# Side-chain requirements at a nanobody interface with an Aha1-like domain

## The starting design

The starting design was a 117-residue nanobody (VHH) modelled against an Activator of Hsp90 ATPase homologue 1/2-like C-terminal domain-containing protein from Pseudomonadota.

Target sequence: MTMLDQTPSGETLLSELIAKDAVRIERLLPGPIERLWNYWIDPDKRRTWFGAGEIEPRTGGRVGILIRNADLSDAGDLPPPKYAEHGNENRIIGHVTVCEPPRLFGFRWQHGPDLESDVRVELEPRGDKVLLRLTHTRLPSRAALVSVSAGWQTHLGILEAHLAGETPQSFWRTMTRLDAIYDQRIPPW

Starting nanobody: EVQLVESGGGLVQTGGSLRLSCTASGSISGFIEMGWYRQVPGTQYELVAGITSSGSKEYEDSVKGRFTISRDNAKNTLYLQMNSLKPEDTGMYYCAGFRGSFALFSWGQGTQVTVSS

Numbering runs sequentially along each chain, without an antibody scheme. In CDR1, I32 rested against target K82 and Y83, while E33 hydrogen-bonded to target S141. E58 in CDR2 bonded to the backbone of target R142 and A143, and F102 in CDR3 lay along the target helix bearing A143, A144 and S147. Framework residues, including Q44 and Y45, met the target between P113 and E116.

All structures and binding outcomes were computed predictions rather than measurements. At each step, a script edited the best nanobody so far, termed the current lead.

## CDR contacts around target K82–N90 and the A143 helix

In the first step, the I32T/F102L substitutions sharply reduced predicted affinity. The variant could not be placed reliably on the target. Both edits shrank hydrophobic contact residues, which may have loosened packing, but their effects could not be separated.

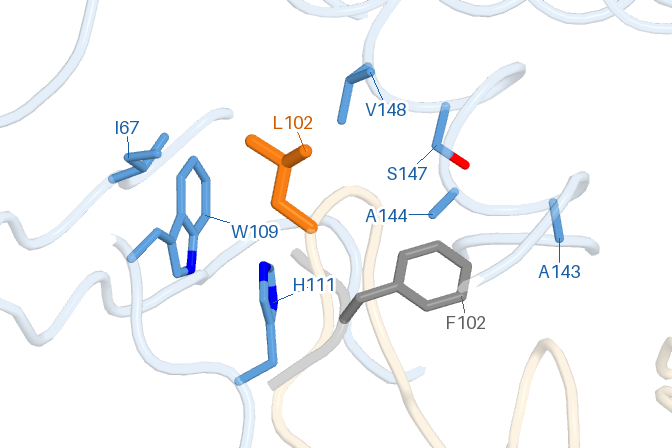
F102L is shown near target H111, A143, A144 and S147, with the old side chain gray, the new one orange and target residues blue. These views use one predicted model apiece and draw its polar contacts as dashes; only those that persist from model to model count as bonds in the text.

G30T/L104I was evaluated next, and the computed effect on binding was neutral. T30 leaned on target E85 where glycine had made a backbone hydrogen bond, and residue 104 moved from target G112 to N90 and W109. These exchanges apparently balanced out, and the starting design was kept.

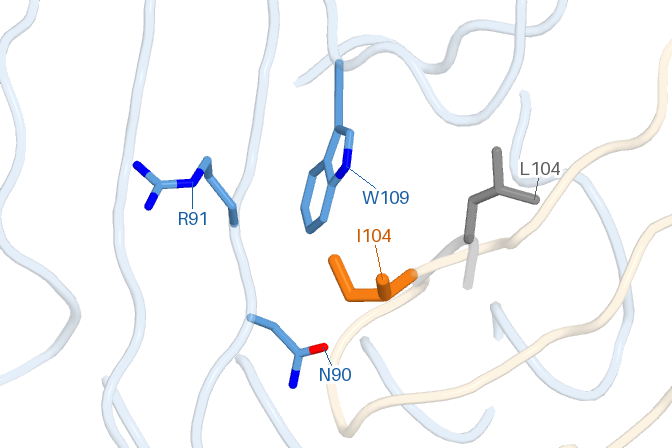
L104I is shown near target N90, R91 and W109, with the old binder superimposed on the new pose.

The verdict on G30L/Y59F was reduced predicted binding. The backbone bond from residue 30 switched from target E85 to H86, while residue 59 still only grazed target W189. Binder Q44 lost its bonds to target E116 and R138, which may have outweighed a new bond from binder S53 to target K82.

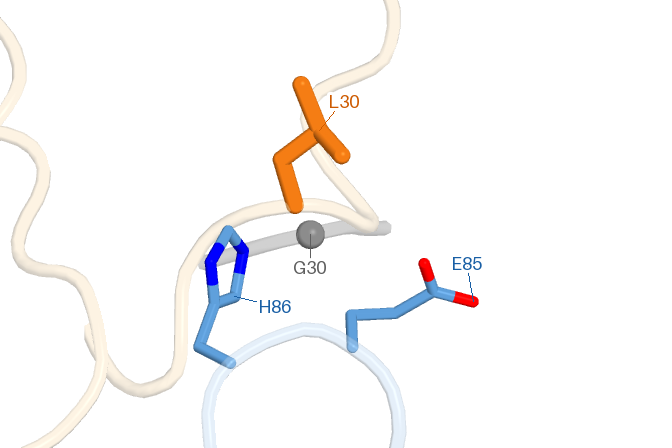
G30L is shown beside target E85 and H86.

With F102G included, the binder was expected to underperform the current lead. Glycine gave up the ring's contacts with the target helix and the backbone bond to target H111, and merely brushed the surface around target W109. The loss of buried hydrophobic surface was a likely cause.

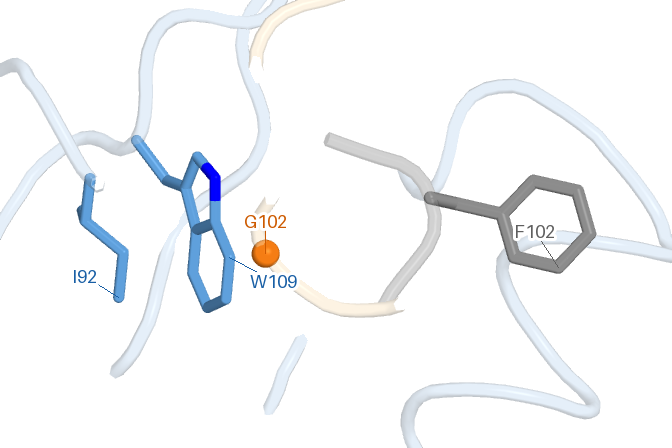
F102G is shown near target I92 and W109, with the old binder overlaid on the new pose.

Variant I32W/E58S showed a large loss in computed affinity. W32 retained target K82 and Y83 and also reached A143 and S147, but S58 made no lasting contact in place of the glutamate's bonds to the target backbone. Binder Q44 lost its bonds too. Either edit could have been responsible.

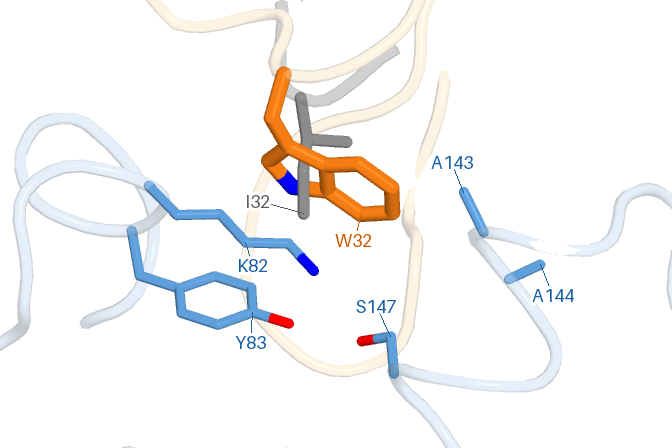
I32W is shown with target K82, Y83, A143 and S147.

The modelled interface after S101W/A103L was much more stable, and this variant became the current lead. S101 had touched target N90, whereas W101 settled among target F50, W109, S147, V148, G151, W152 and M175 and hydrogen-bonded to H155. Residue 103, previously peripheral, now lay against target H111, A144 and V148 and made a backbone bond to H111.

An indole plausibly suited this largely nonpolar pocket because it offered both a broad hydrophobic face and a hydrogen-bond donor, while leucine covered the adjacent helix surface. Neither edit was tested alone, so they shared the credit. Binder F102 now faced target I67, G87, N90 and W109.

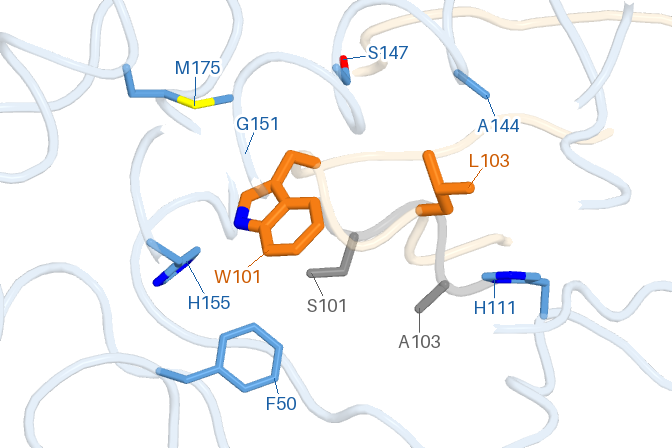
S101W/A103L is shown with target F50, H111, A144, S147, G151, H155 and M175.

## CDR2 at target R142 and CDR3 at target H86

The E58L substitution greatly reduced predicted affinity. Leucine kept a contact with target W189 but lost the packing and backbone bond at R142, and binder W101 lost its bond to target H155. A carboxylate can accept hydrogen bonds from the exposed amides at the start of a helix, which probably explained why leucine was a poor replacement.

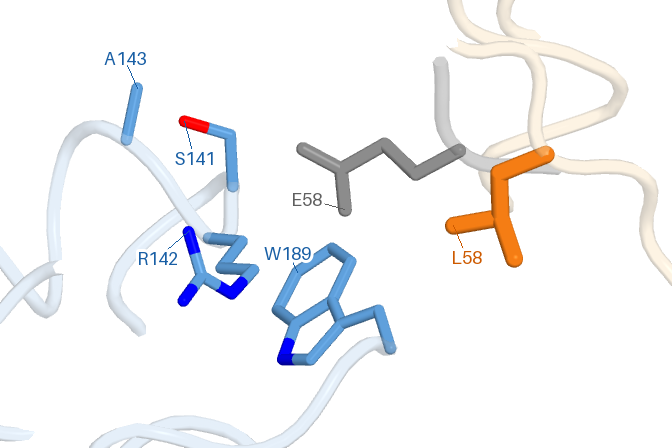
E58L is shown with target S141, R142, A143 and W189.

R99S was assessed for its effect on binding, and the prediction was favorable. Serine lay against target H86 just as arginine had, so the contacts did not explain the gain, although a shorter, uncharged side chain may have been easier to accommodate. R99S joined S101W/A103L in the current lead.

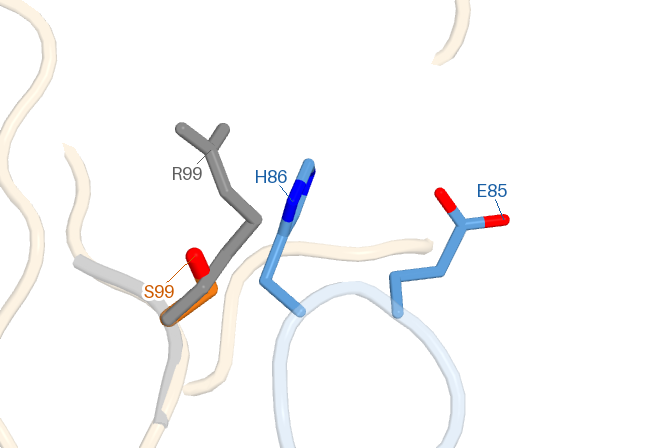
R99S is shown beside target E85 and H86.

For Y59V/S99D, the computed verdict was much weaker binding. Residue 59 had no consistent target contact before or after. D99 added a hydrogen bond to target H86, while binder W101 lost touch with target W109. Repulsion from nearby target E85, or lost support for CDR2 from the tyrosine, might have outweighed the new bond.

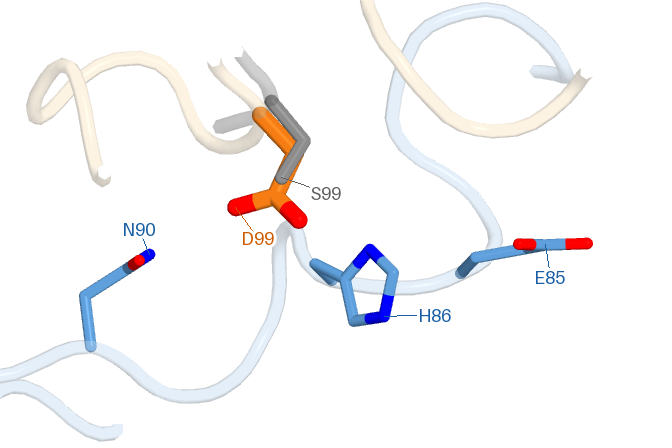
S99D is shown with target E85, H86 and N90.

Carrying F102N/F105W, the binder was predicted to fall behind the current lead. N102 hydrogen-bonded to target N90 but left I67 and G87. W105 preserved the packing on target H111, L115 and P140 and bonded to H111, yet binder L103 lost its own bond to that histidine. The new polar contacts apparently did not repay those displaced.

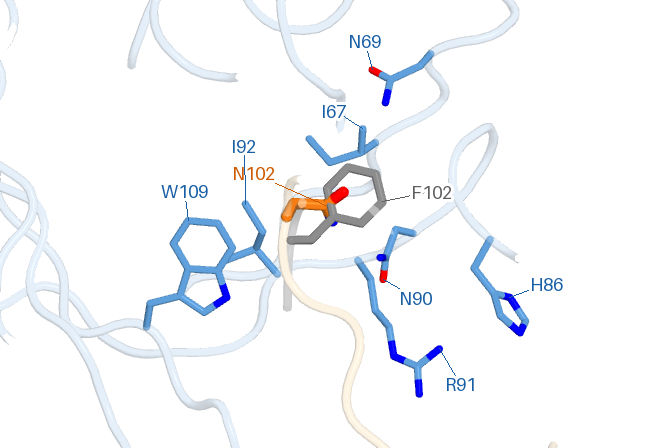
F102N is shown with target I67, N90, I92 and W109.

Variant E58Y/G100Y, modelled against the target, lost affinity heavily. Where glycine had made little contact, Y100 reached target Y83, N90, G151, F171 and M175 and bonded to H155. The pose shifted, however, Y58 lacked the glutamate's bonds, and framework bonds to target D114 and E116 disappeared. Y100 may also have competed with binder W101 for the pocket.

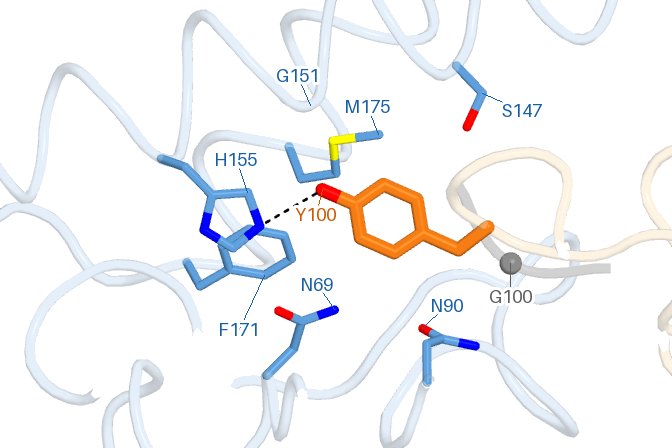
G100Y is shown with target N90, G151, H155, F171 and M175.

After E58I, the predicted interface was far less stable, and no dependable pose emerged. Isoleucine, like leucine, could not supply side-chain bonds to the backbone of target R142 and A143, reinforcing the inference that the glutamate served as an anchor.

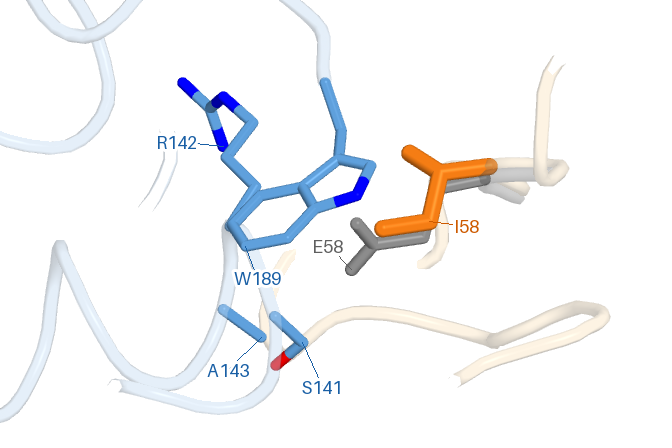
E58I is shown near target S141, R142, A143 and W189, with the variant superimposed on the earlier design's pose.

## CDR3 at target N90 and W109

The F102P/L104I substitutions were neutral with respect to predicted affinity and were not carried forward. Proline covered much of the same patch as phenylalanine, including target I67, N90 and W109, and I104 retained target H86 and N90. An aromatic ring thus seemed dispensable here.

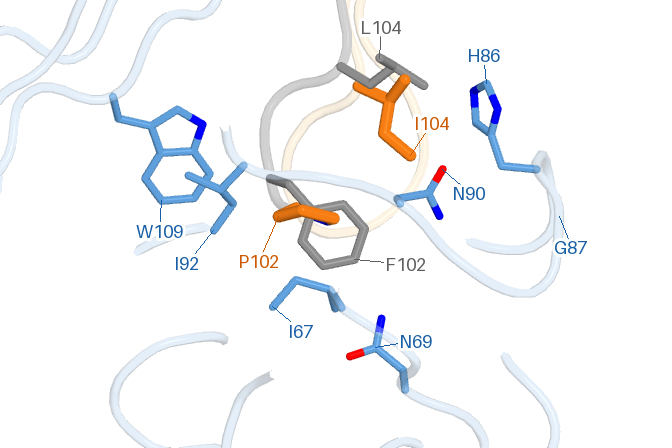
F102P/L104I is shown with target I67, H86, N90, I92 and W109.

F102S was evaluated alone, and the computed call was neutral, leaving the current lead unchanged. Serine relinquished target I67 and G87 but stayed against W109 and hydrogen-bonded to N90. This tolerance contrasted with the earlier cost of F102G, perhaps because binder W101 and L103 had since taken over the helix contacts.

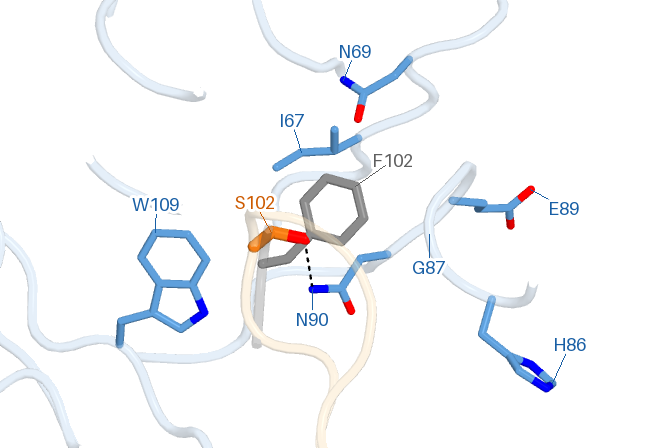
F102S is shown with target I67, G87, N90 and W109.

The prediction for E33Q/F102P was reduced binding. P102 again met target I67, N90 and W109. Q33 stayed against target A143 but lost the bond to S141, and binder E58 let go of target R142. Because proline had been tolerated alongside L104I, removing the charge at position 33 was the likelier cause.

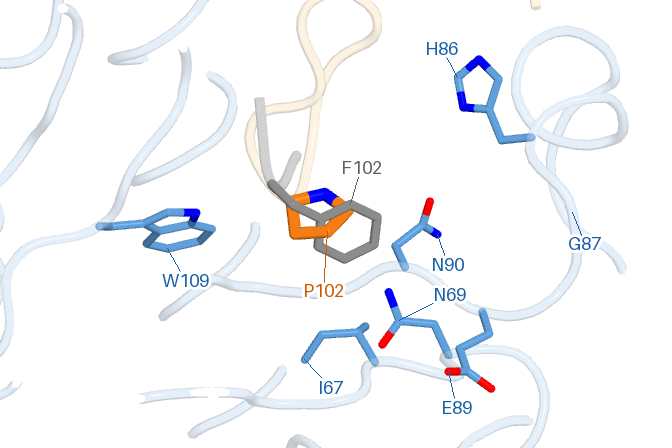
F102P is shown with target I67, G87, N90 and W109.

## The flanks of the interface

With E58V/Y59L present, the binder was expected to trail the current lead by a wide margin. Its placement on the target was uncertain. Since Y59 had made no regular contact, the loss of the glutamate's bonds to target R142 and A143 was the simpler explanation, consistent with the single edits at position 58.

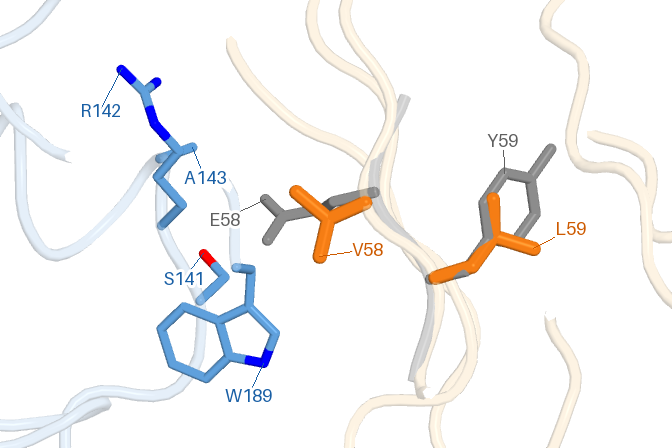
E58V/Y59L is shown near target S141, R142, A143 and W189, with the variant overlaid on the earlier design's pose.

Variant E33D/F105S showed a steep drop in predicted affinity. D33 preserved the contacts with target S141 and A143. S105 bonded to the backbone of target H111 but abandoned the packing on H111, L115 and P140, and framework bonds to target D114 and E116 were lost. The ring may have braced this flank, although the shorter acid could also have contributed.

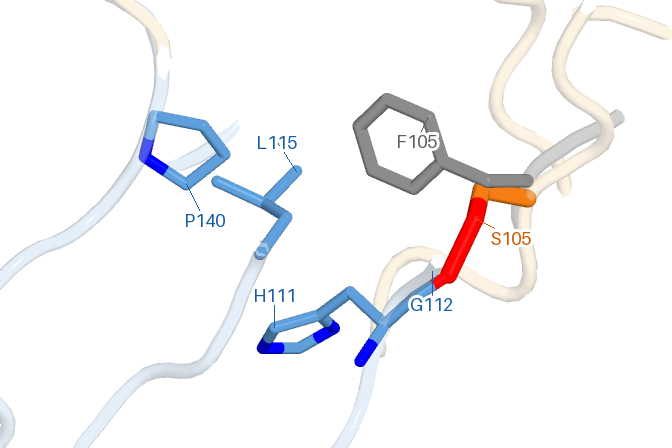
F105S is shown with target H111, G112, L115 and P140.

The interface after I32L was computed to be much less stable. Leucine touched target K82 and Y83 as isoleucine had, so the contacts offered no explanation. The precise shape of isoleucine may have mattered to the fit or to the conformation of CDR1.

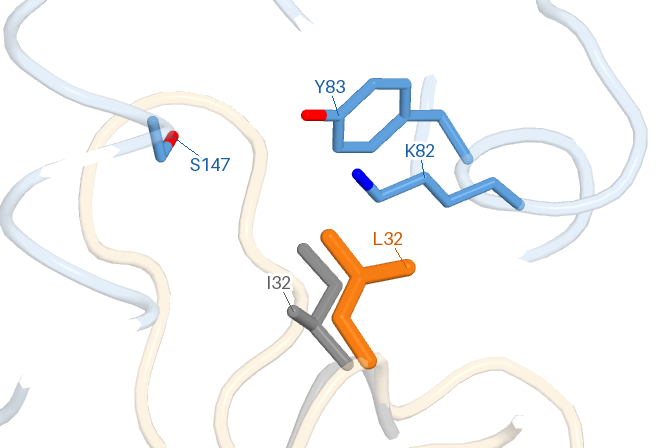
I32L is shown with target K82, Y83 and S147.

## The interface as a whole

The best design overall carried R99S/S101W/A103L. Its interface was modelled with confidence, and it was predicted to bind far better than the starting nanobody.

Final nanobody: EVQLVESGGGLVQTGGSLRLSCTASGSISGFIEMGWYRQVPGTQYELVAGITSSGSKEYEDSVKGRFTISRDNAKNTLYLQMNSLKPEDTGMYYCAGFSGWFLLFSWGQGTQVTVSS

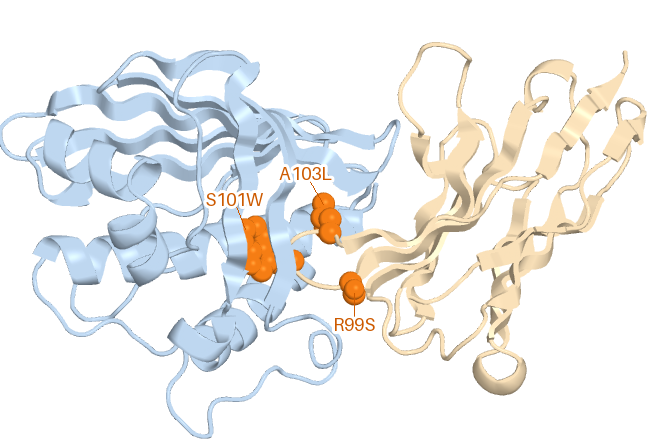
The whole final complex is shown with the target pale blue, the binder pale orange and the side chains that differ from the start as orange spheres.

Against this target, the predictions favored a hydrophobic CDR3 core, pairing tryptophan at binder position 101, in the pocket around target W152 and H155, with leucine at 103, against target H111 and V148. Around that core they favored glutamate at 58 for the target backbone at R142 and A143, isoleucine at 32 for target K82 and Y83, and serine over arginine at 99. Paired edits suggested, less firmly, keeping glutamate at 33 for target S141 and phenylalanine at 105 for target L115 and P140. Framework residues Q39, Q44 and Y45 supplied polar contacts but were never varied.

With the core in place, binder position 102 accepted serine, or proline together with isoleucine at 104. The predictions argued against replacing binder E58 or I32, the latter even with leucine, and against combinations that gained new contacts at the expense of the established glutamate and framework hydrogen bonds.